# Fitting a minibinder to a DNA repair methyltransferase

The target is methylated-DNA--[protein]-cysteine S-methyltransferase: MKLNGTPFQRKVWTEIIKIPRGEVRTYKQIAVAIGHPKSYRAVANACSQNPFPPRIPCHRVVRSDGSIGGYSGVGGTSSKRRLLESEFRHRQPIH

The starting design is a 94-residue minibinder: QQEEIEAALMSNLLQLFVIRVALKSDPAASKKIEKNFKKLVKRIRKALKKMKYPKKPKYSAEYDSMSKKEKRKAFLKLIKKLRKILKKLMKKLQ

The binder's first helix lies across a target helix bearing Leu84, Glu85, Phe88 and Arg89, and reaches the loop around the target's Val24. A second target loop, Val62 to Ile68, meets both the first and second binder helices.

All structures and binding effects here are model predictions, so experiments might show something different. Each variant mutates the baseline, the best design so far, which changes only when a variant beats it.

## The first helix and its neighbors

For the Q15R/V21I/A22Y variant, the interface is predicted to bind far worse. The binder's Gln15 only grazes the target, while Val21 rests on the target's Val24 and Ala22 on its Ser64. With all three enlarged, no reliable binding arrangement emerges. Crowding is plausible, especially from the tyrosine ring, but no single mutation can be blamed.

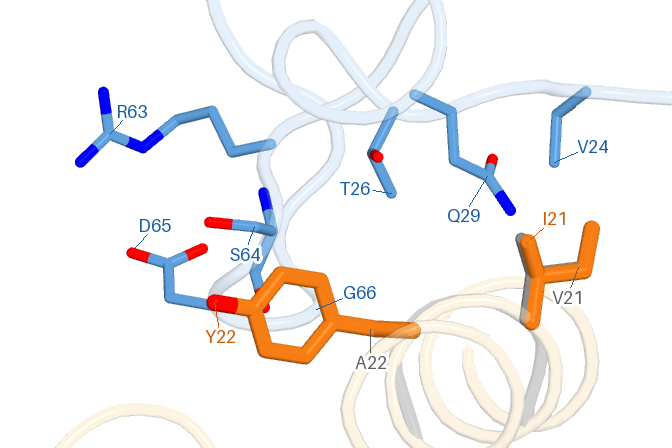
A22Y and V21I overlaid on the baseline pose near target Val24 and Ser64, with old side chains gray, new ones orange and target residues blue. Dashes in these pictures mark polar contacts in a single prediction; the text follows the consensus of the predictions, so the two can differ.

In a word, the prediction for L13K/S25R/K87E is worse, and by a lot. The binder's Lys13 leans on the target's Phe88, which Leu13 hardly reached, and Arg25 keeps serine's contact with the target's Gln29. Glu87 loses a faint touch on the target's Gln92. These modest changes don't explain the drop.

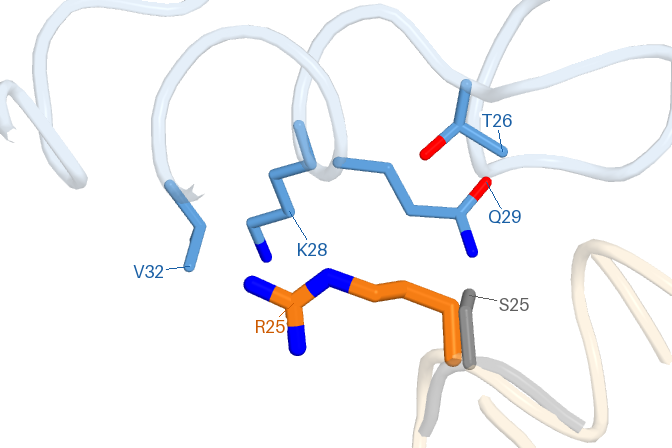
S25R beside target Thr26, Lys28 and Gln29.

According to the prediction, F17H/I19M/I33A binds better than the baseline. The binder's His17 stays against the target's Phe88 but gives up phenylalanine's packing on Glu23 and Val24. Met19 still covers the target's Gly66, and Ala33 its Asp65. Smaller, less greasy side chains at 17 and 33 may suit their acidic neighbors, though the credit is shared. All three mutations enter the baseline.

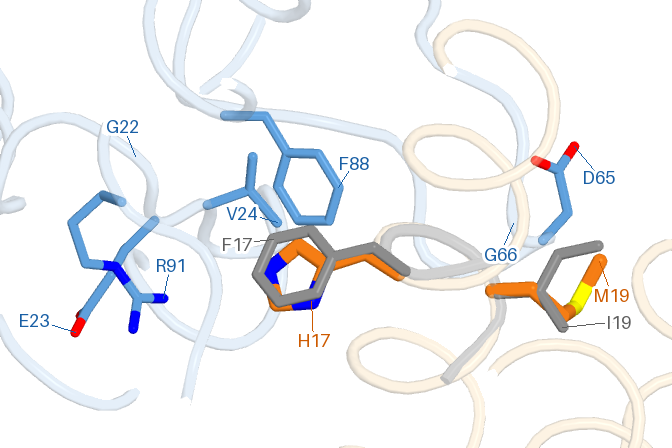
F17H and I19M with target Glu23, Val24, Gly66 and Phe88.

Per the model, E6A/L14F/K32H probably leaves affinity about the same. The binder's Phe14 keeps leucine's contacts with the target's Leu84, Glu85 and Phe88 and adds Ile68. Ala6 forfeits a salt bridge to the target's Arg89, while His32 stays on the target's Asp65 without lysine's positive charge near Arg63. Gains and losses may cancel, and the baseline stands.

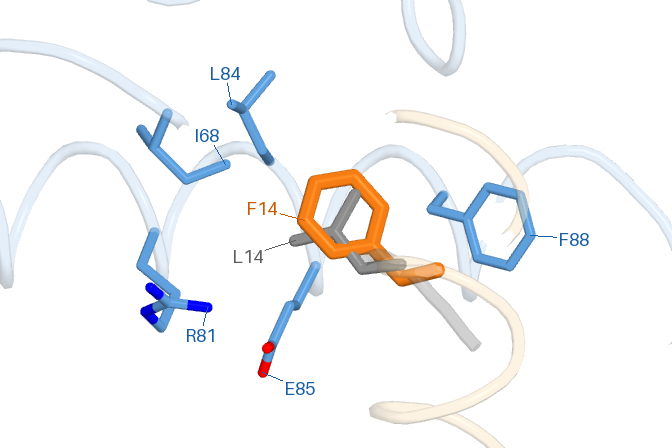
L14F among target Ile68, Leu84, Glu85 and Phe88.

## Around the target's Ser64, Asp65 and Gly66

The D26S/K32R/N36D interface is expected to bind much worse. The binder's Arg32 forms a salt bridge with the target's Asp65 but remains near positive Arg63. Ser26 loses aspartate's bridge to the target's Lys28, and Asp36 loses asparagine's hydrogen bond to the Asp65 backbone. Aspartate lacks the amide donor and brings a like charge, a likely poor match here.

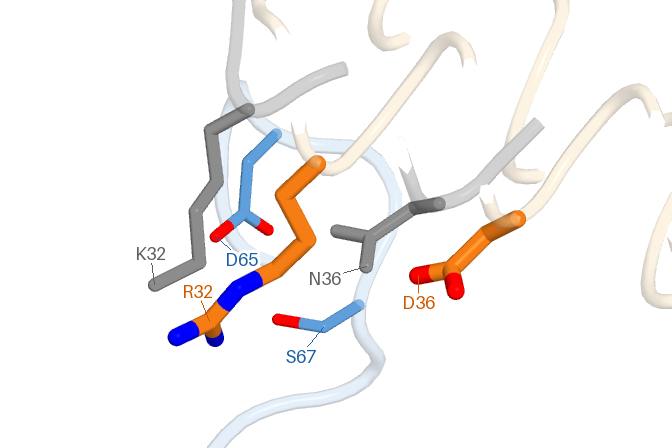
K32R and N36D beside target Asp65 and Ser67.

Summed up, the forecast for L14T/V18A/D26N is far worse. The binder's Thr14 no longer reaches the target's Phe88, Ala18 keeps Val62 but loses Gly66, and Asn26 drops the Lys28 salt bridge. The Glu6 bridge to the target's Arg89 also goes. Thinner hydrophobic packing probably contributes, despite a new hydrogen bond from the binder's Gln15 to the Gly66 backbone.

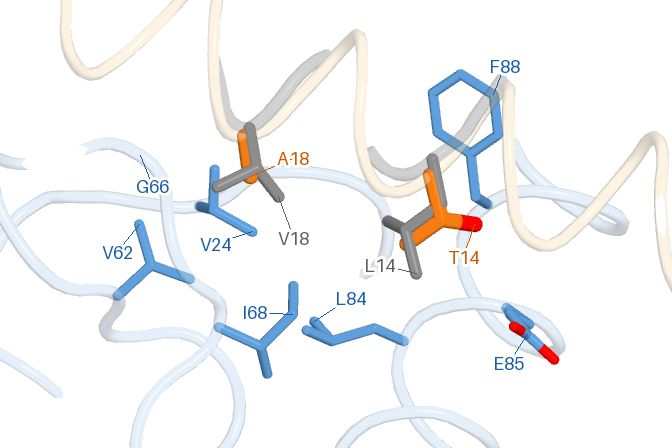
L14T and V18A with target Val62, Gly66, Leu84 and Phe88.

The prediction has M19T/A22N/K32Y binding far worse than the baseline. The binder's Met19, Ala22 and Lys32 lie against the target's Gly66, Ser64 and Asp65, respectively. Replacing them together leaves the model unsure where the binder sits, perhaps because the new shapes no longer follow this loop.

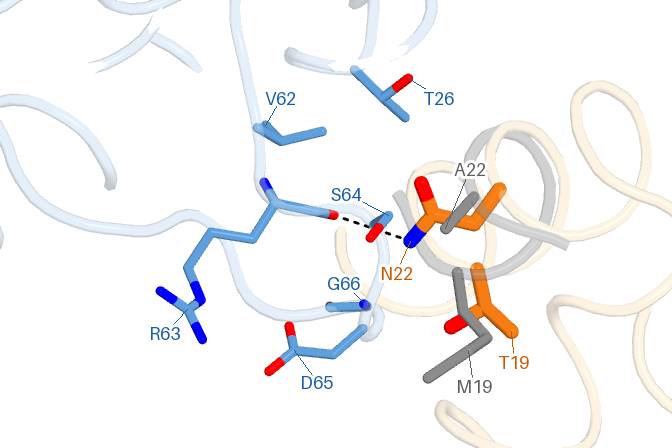
A22N and M19T beside target Ser64, Asp65 and Gly66.

By the model's estimate, H17S/M19L/A33R probably lowers affinity. The binder's Ser17 and Leu19 retain contact with the target's Phe88 and Gly66, and Arg33 adds a hydrogen bond to the Ser64 backbone. The binder's Met10, however, slips off Phe88. Less cover for that ring may outweigh the polar gains.

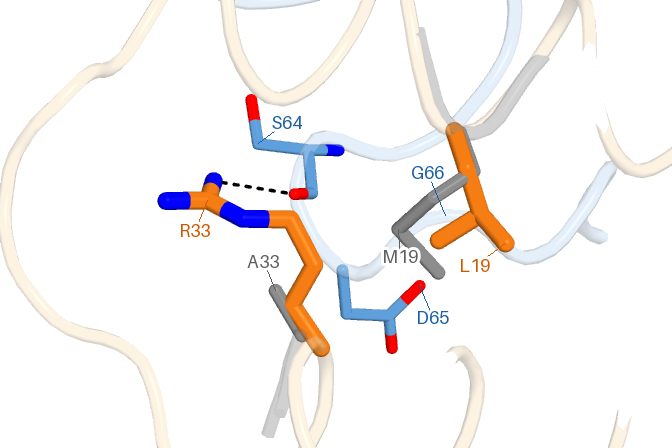
A33R and M19L with target Ser64, Asp65 and Gly66.

## Along the target's Phe88 helix and Val24 loop

For E6T/V21I/N36I, the modelled interface binds far worse. The binder's Thr6 just brushes the target's Arg89 instead of pairing with its charge. Ile21 remains on the target's Val24, and Ile36 touches Asp65 but cannot hydrogen-bond to its backbone. Ala6 was tolerated earlier, which points suspicion toward positions 21 and 36.

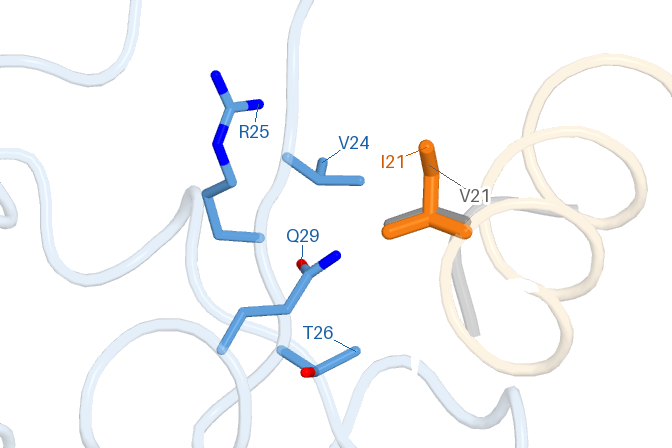
V21I beside target Val24, Thr26 and Gln29.

The one-word prediction for M10D/D26Q/R83Q is neutral. The binder's Asp10 gives up methionine's packing on the target's Glu85 and Phe88, and takes over the Arg89 salt bridge from Glu6. Gln26 exchanges the bridge to the target's Lys28 for a hydrogen bond to the Ser64 backbone. Binder position 83 makes no lasting contact either way. These look like even trades, and none is carried forward.

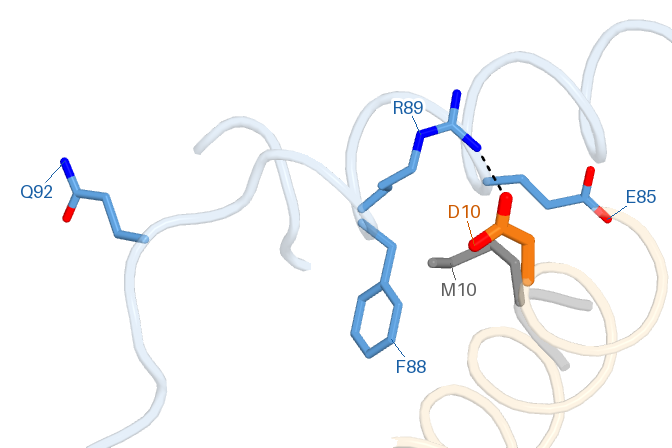
M10D with target Glu85, Phe88 and Arg89.

According to the model, L14D/H17I/A33K binds much worse than the baseline, with no dependable pose. The binder's Leu14 and His17 both normally touch the target's Phe88, and Ala33 touches Asp65. Aspartate at 14 would put a negative charge between hydrophobic side chains and the target's Glu85, a probable penalty.

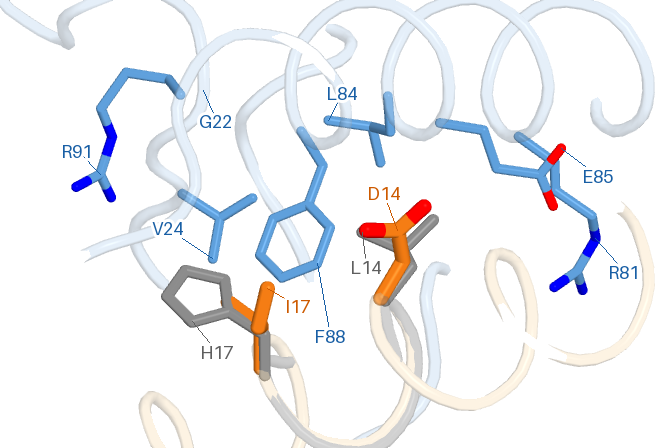
L14D and H17I overlaid on the baseline pose near target Leu84, Glu85 and Phe88.

Per the model, E6D/L14V/V21P probably lowers affinity sharply. The binder's shorter Asp6 misses the target's Arg89, Val14 loses Leu84, and Pro21 only skims Val24. Proline may also distort the helix. A new hydrogen bond from the binder's His17 to the target's Gly22 backbone apparently cannot compensate.

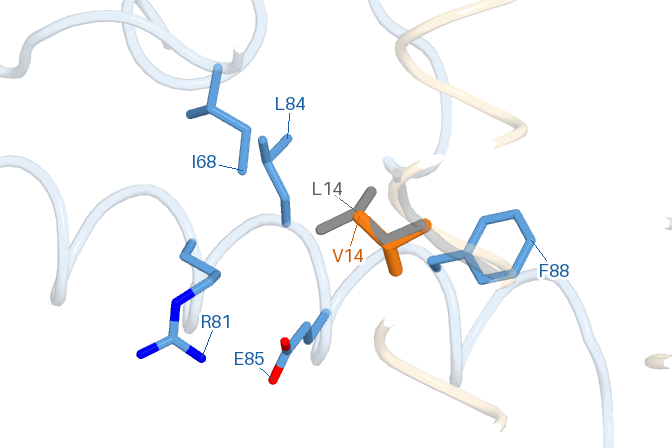
L14V among target Leu84, Glu85 and Phe88.

## Between the target's Arg81 and Lys28

The Q15D/A22E/K32R interface is predicted to bind worse. The binder's Asp15 turns a glancing contact with the target's Arg81 into a salt bridge, and Arg32 forms another with Asp65. Glu22 extends alanine's contact from the target's Ser64 to Gly66. The added contacts don't explain the decline, though burying these charges could cost more than pairing them returns.

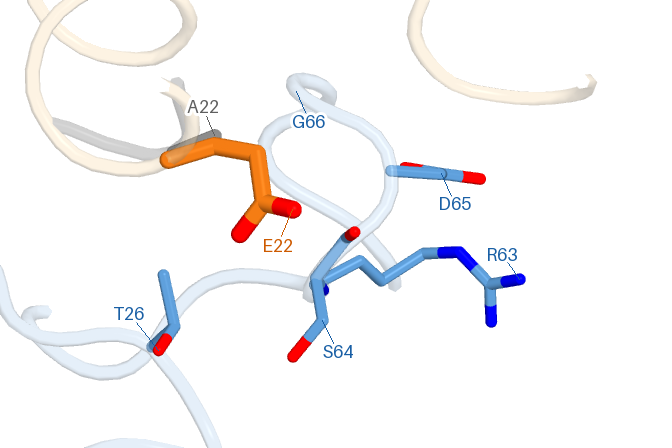
A22E beside target Ser64, Asp65 and Gly66.

Put in a word, the computed result for M10I/Q15M/D26M is better. The binder's Ile10 holds the target's Glu85 and Arg89 but releases Phe88, which the binder's Leu13 now touches. Met15 reaches the target's Ile68, and Met26 swaps the Lys28 salt bridge for packing on Lys28 and Ser64. Flexible, nonpolar methionines plausibly fit these surfaces, including lysine's carbon chain, though no mutation is isolated. All three join the baseline.

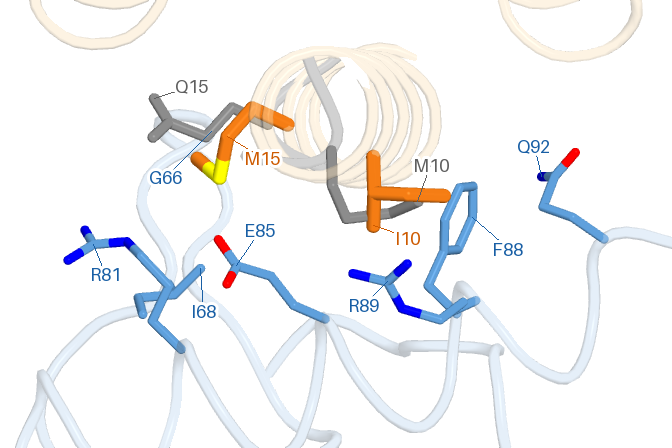
M10I and Q15M with target Ile68, Glu85, Phe88 and Arg89.

## The target's Val62 loop and Leu84 patch

The prediction puts I5E/V18L/N36R far below the baseline for binding. Binder position 5 stays out of steady contact. Leu18 keeps the target's Val62 and gains Val24 and Ile68 but leaves Gly66, while Arg36 replaces the backbone hydrogen bond with a salt bridge to Asp65. The binder's Met15 and Met19 lose their packing, suggesting that the larger residues disturb the helix's seating.

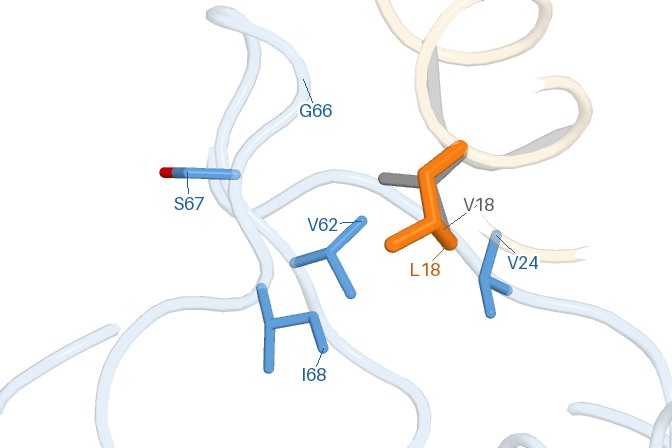
V18L among target Val24, Val62, Gly66 and Ile68.

The model suggests that L14Q/A22S/A33E greatly lowers affinity, and it settles on no convincing pose. Polar groups replace the binder's nonpolar contacts with the target's Leu84 patch, Ser64 and Asp65. Gln14 would be costly to bury, and Glu33 may repel Asp65.

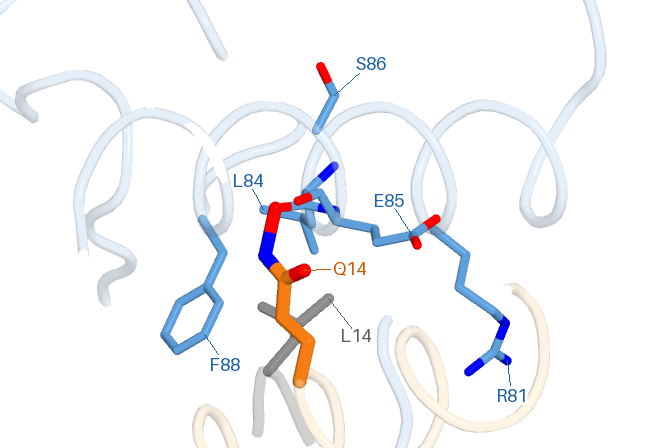
L14Q near target Leu84, Glu85 and Phe88.

For M19L/K32R/A33L, the computed interface binds far worse. The binder's Leu19 and Leu33 preserve contact with the target's Gly66 and Asp65, and Arg32 bridges to Asp65 while still near Arg63. The binder's Met26 loses the target's Lys28. Extra bulk may shift the fit, but the contacts explain little of so large a drop.

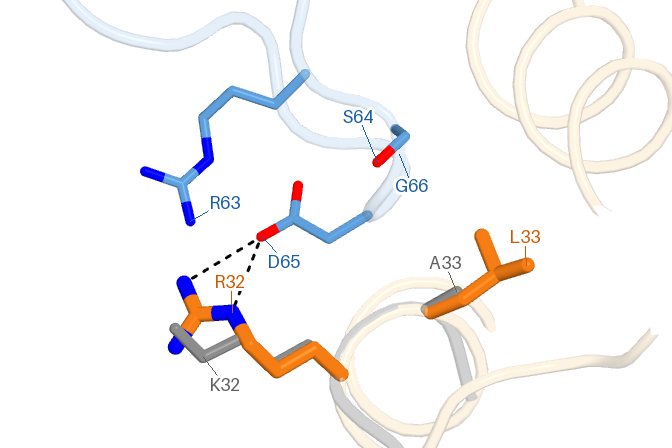
K32R and A33L beside target Arg63, Ser64 and Asp65.

For I10D/V21T/A33V, the predicted verdict is worse. The binder's Asp10 gains a salt bridge to the target's Arg89 but leaves Glu85. Thr21 and Val33 keep their contacts with the target's Val24 and Asp65, while Met26 comes off Lys28. Since Asp10 appeared in a neutral variant, the hydroxyl against Val24 or the bulk at 33 may matter more.

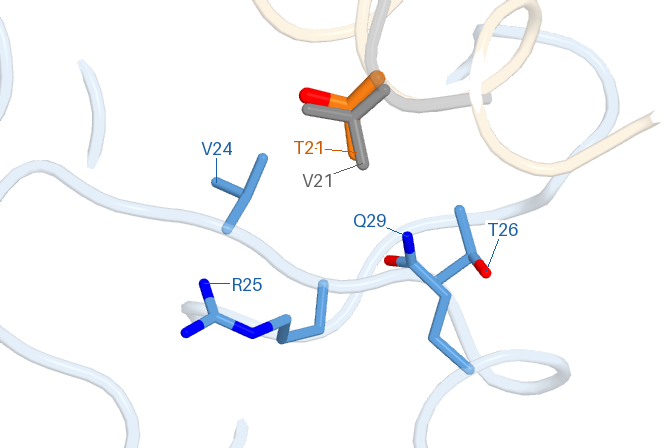
V21T with target Val24, Thr26 and Gln29.

According to the prediction, E6A/L14I/A22Q binds far worse than the baseline, and its placement is uncertain. Ala6 cannot bridge to the target's Arg89, but that loss has been tolerated before. Likelier causes are the binder's Ile14, which branches closer to the backbone than leucine does in the Leu84 patch, and Gln22, which may crowd the target's Ser64.

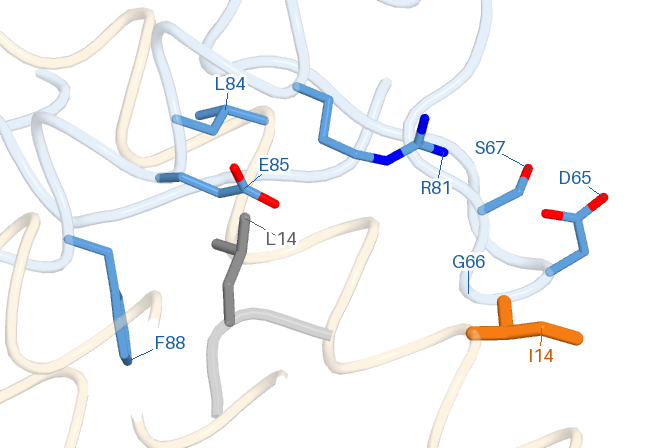
L14I overlaid on the baseline pose near target Leu84, Glu85 and Phe88.

## What the target wants from a binder

The best design overall carries M10I/Q15M/F17H/I19M/D26M/I33A: QQEEIEAALISNLLMLHVMRVALKSMPAASKKAEKNFKKLVKRIRKALKKMKYPKKPKYSAEYDSMSKKEKRKAFLKLIKKLRKILKKLMKKLQ

It is predicted to bind far better than the start, with a confidently modelled interface. That model also shows hydrogen bonds from the binder's Ser11 to the target's Glu85, and from His17 to the target's Glu23.

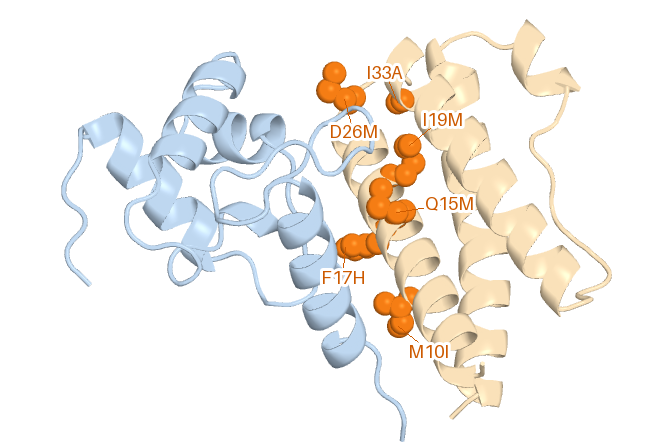
The final complex, with the target pale blue, the binder pale orange and side chains that differ from the start as orange spheres.

Because mutations always come in groups, the preferences at each position are inferences. The predictions favor a nonpolar face on the binder's first helix. Position 14 suits leucine, or possibly phenylalanine, against the target's Leu84, Glu85 and Phe88. Variants with polar or beta-branched residues there all fare far worse. Valine is favored at binder positions 18 and 21, against the target's Val62 and Val24, and alanine at 22, against its Ser64.

Around that core, the predictions favor the binder's Ile10 by the target's Arg89, His17 by Phe88, and methionines at 15, 19 and 26 on Ile68, Gly66 and Lys28. On the binder's second helix, they favor a small Ala33 beside the target's Asp65, and Asn36 to hydrogen-bond with its backbone. The binder's Glu6 pairs with the target's Arg89 but appears dispensable.

The predictions argue against enlarging binder positions 22 and 33, placing arginine at 32 near the target's Arg63, or disturbing the core to gain a salt bridge. On this surface, they favor close nonpolar fit over added charge pairs.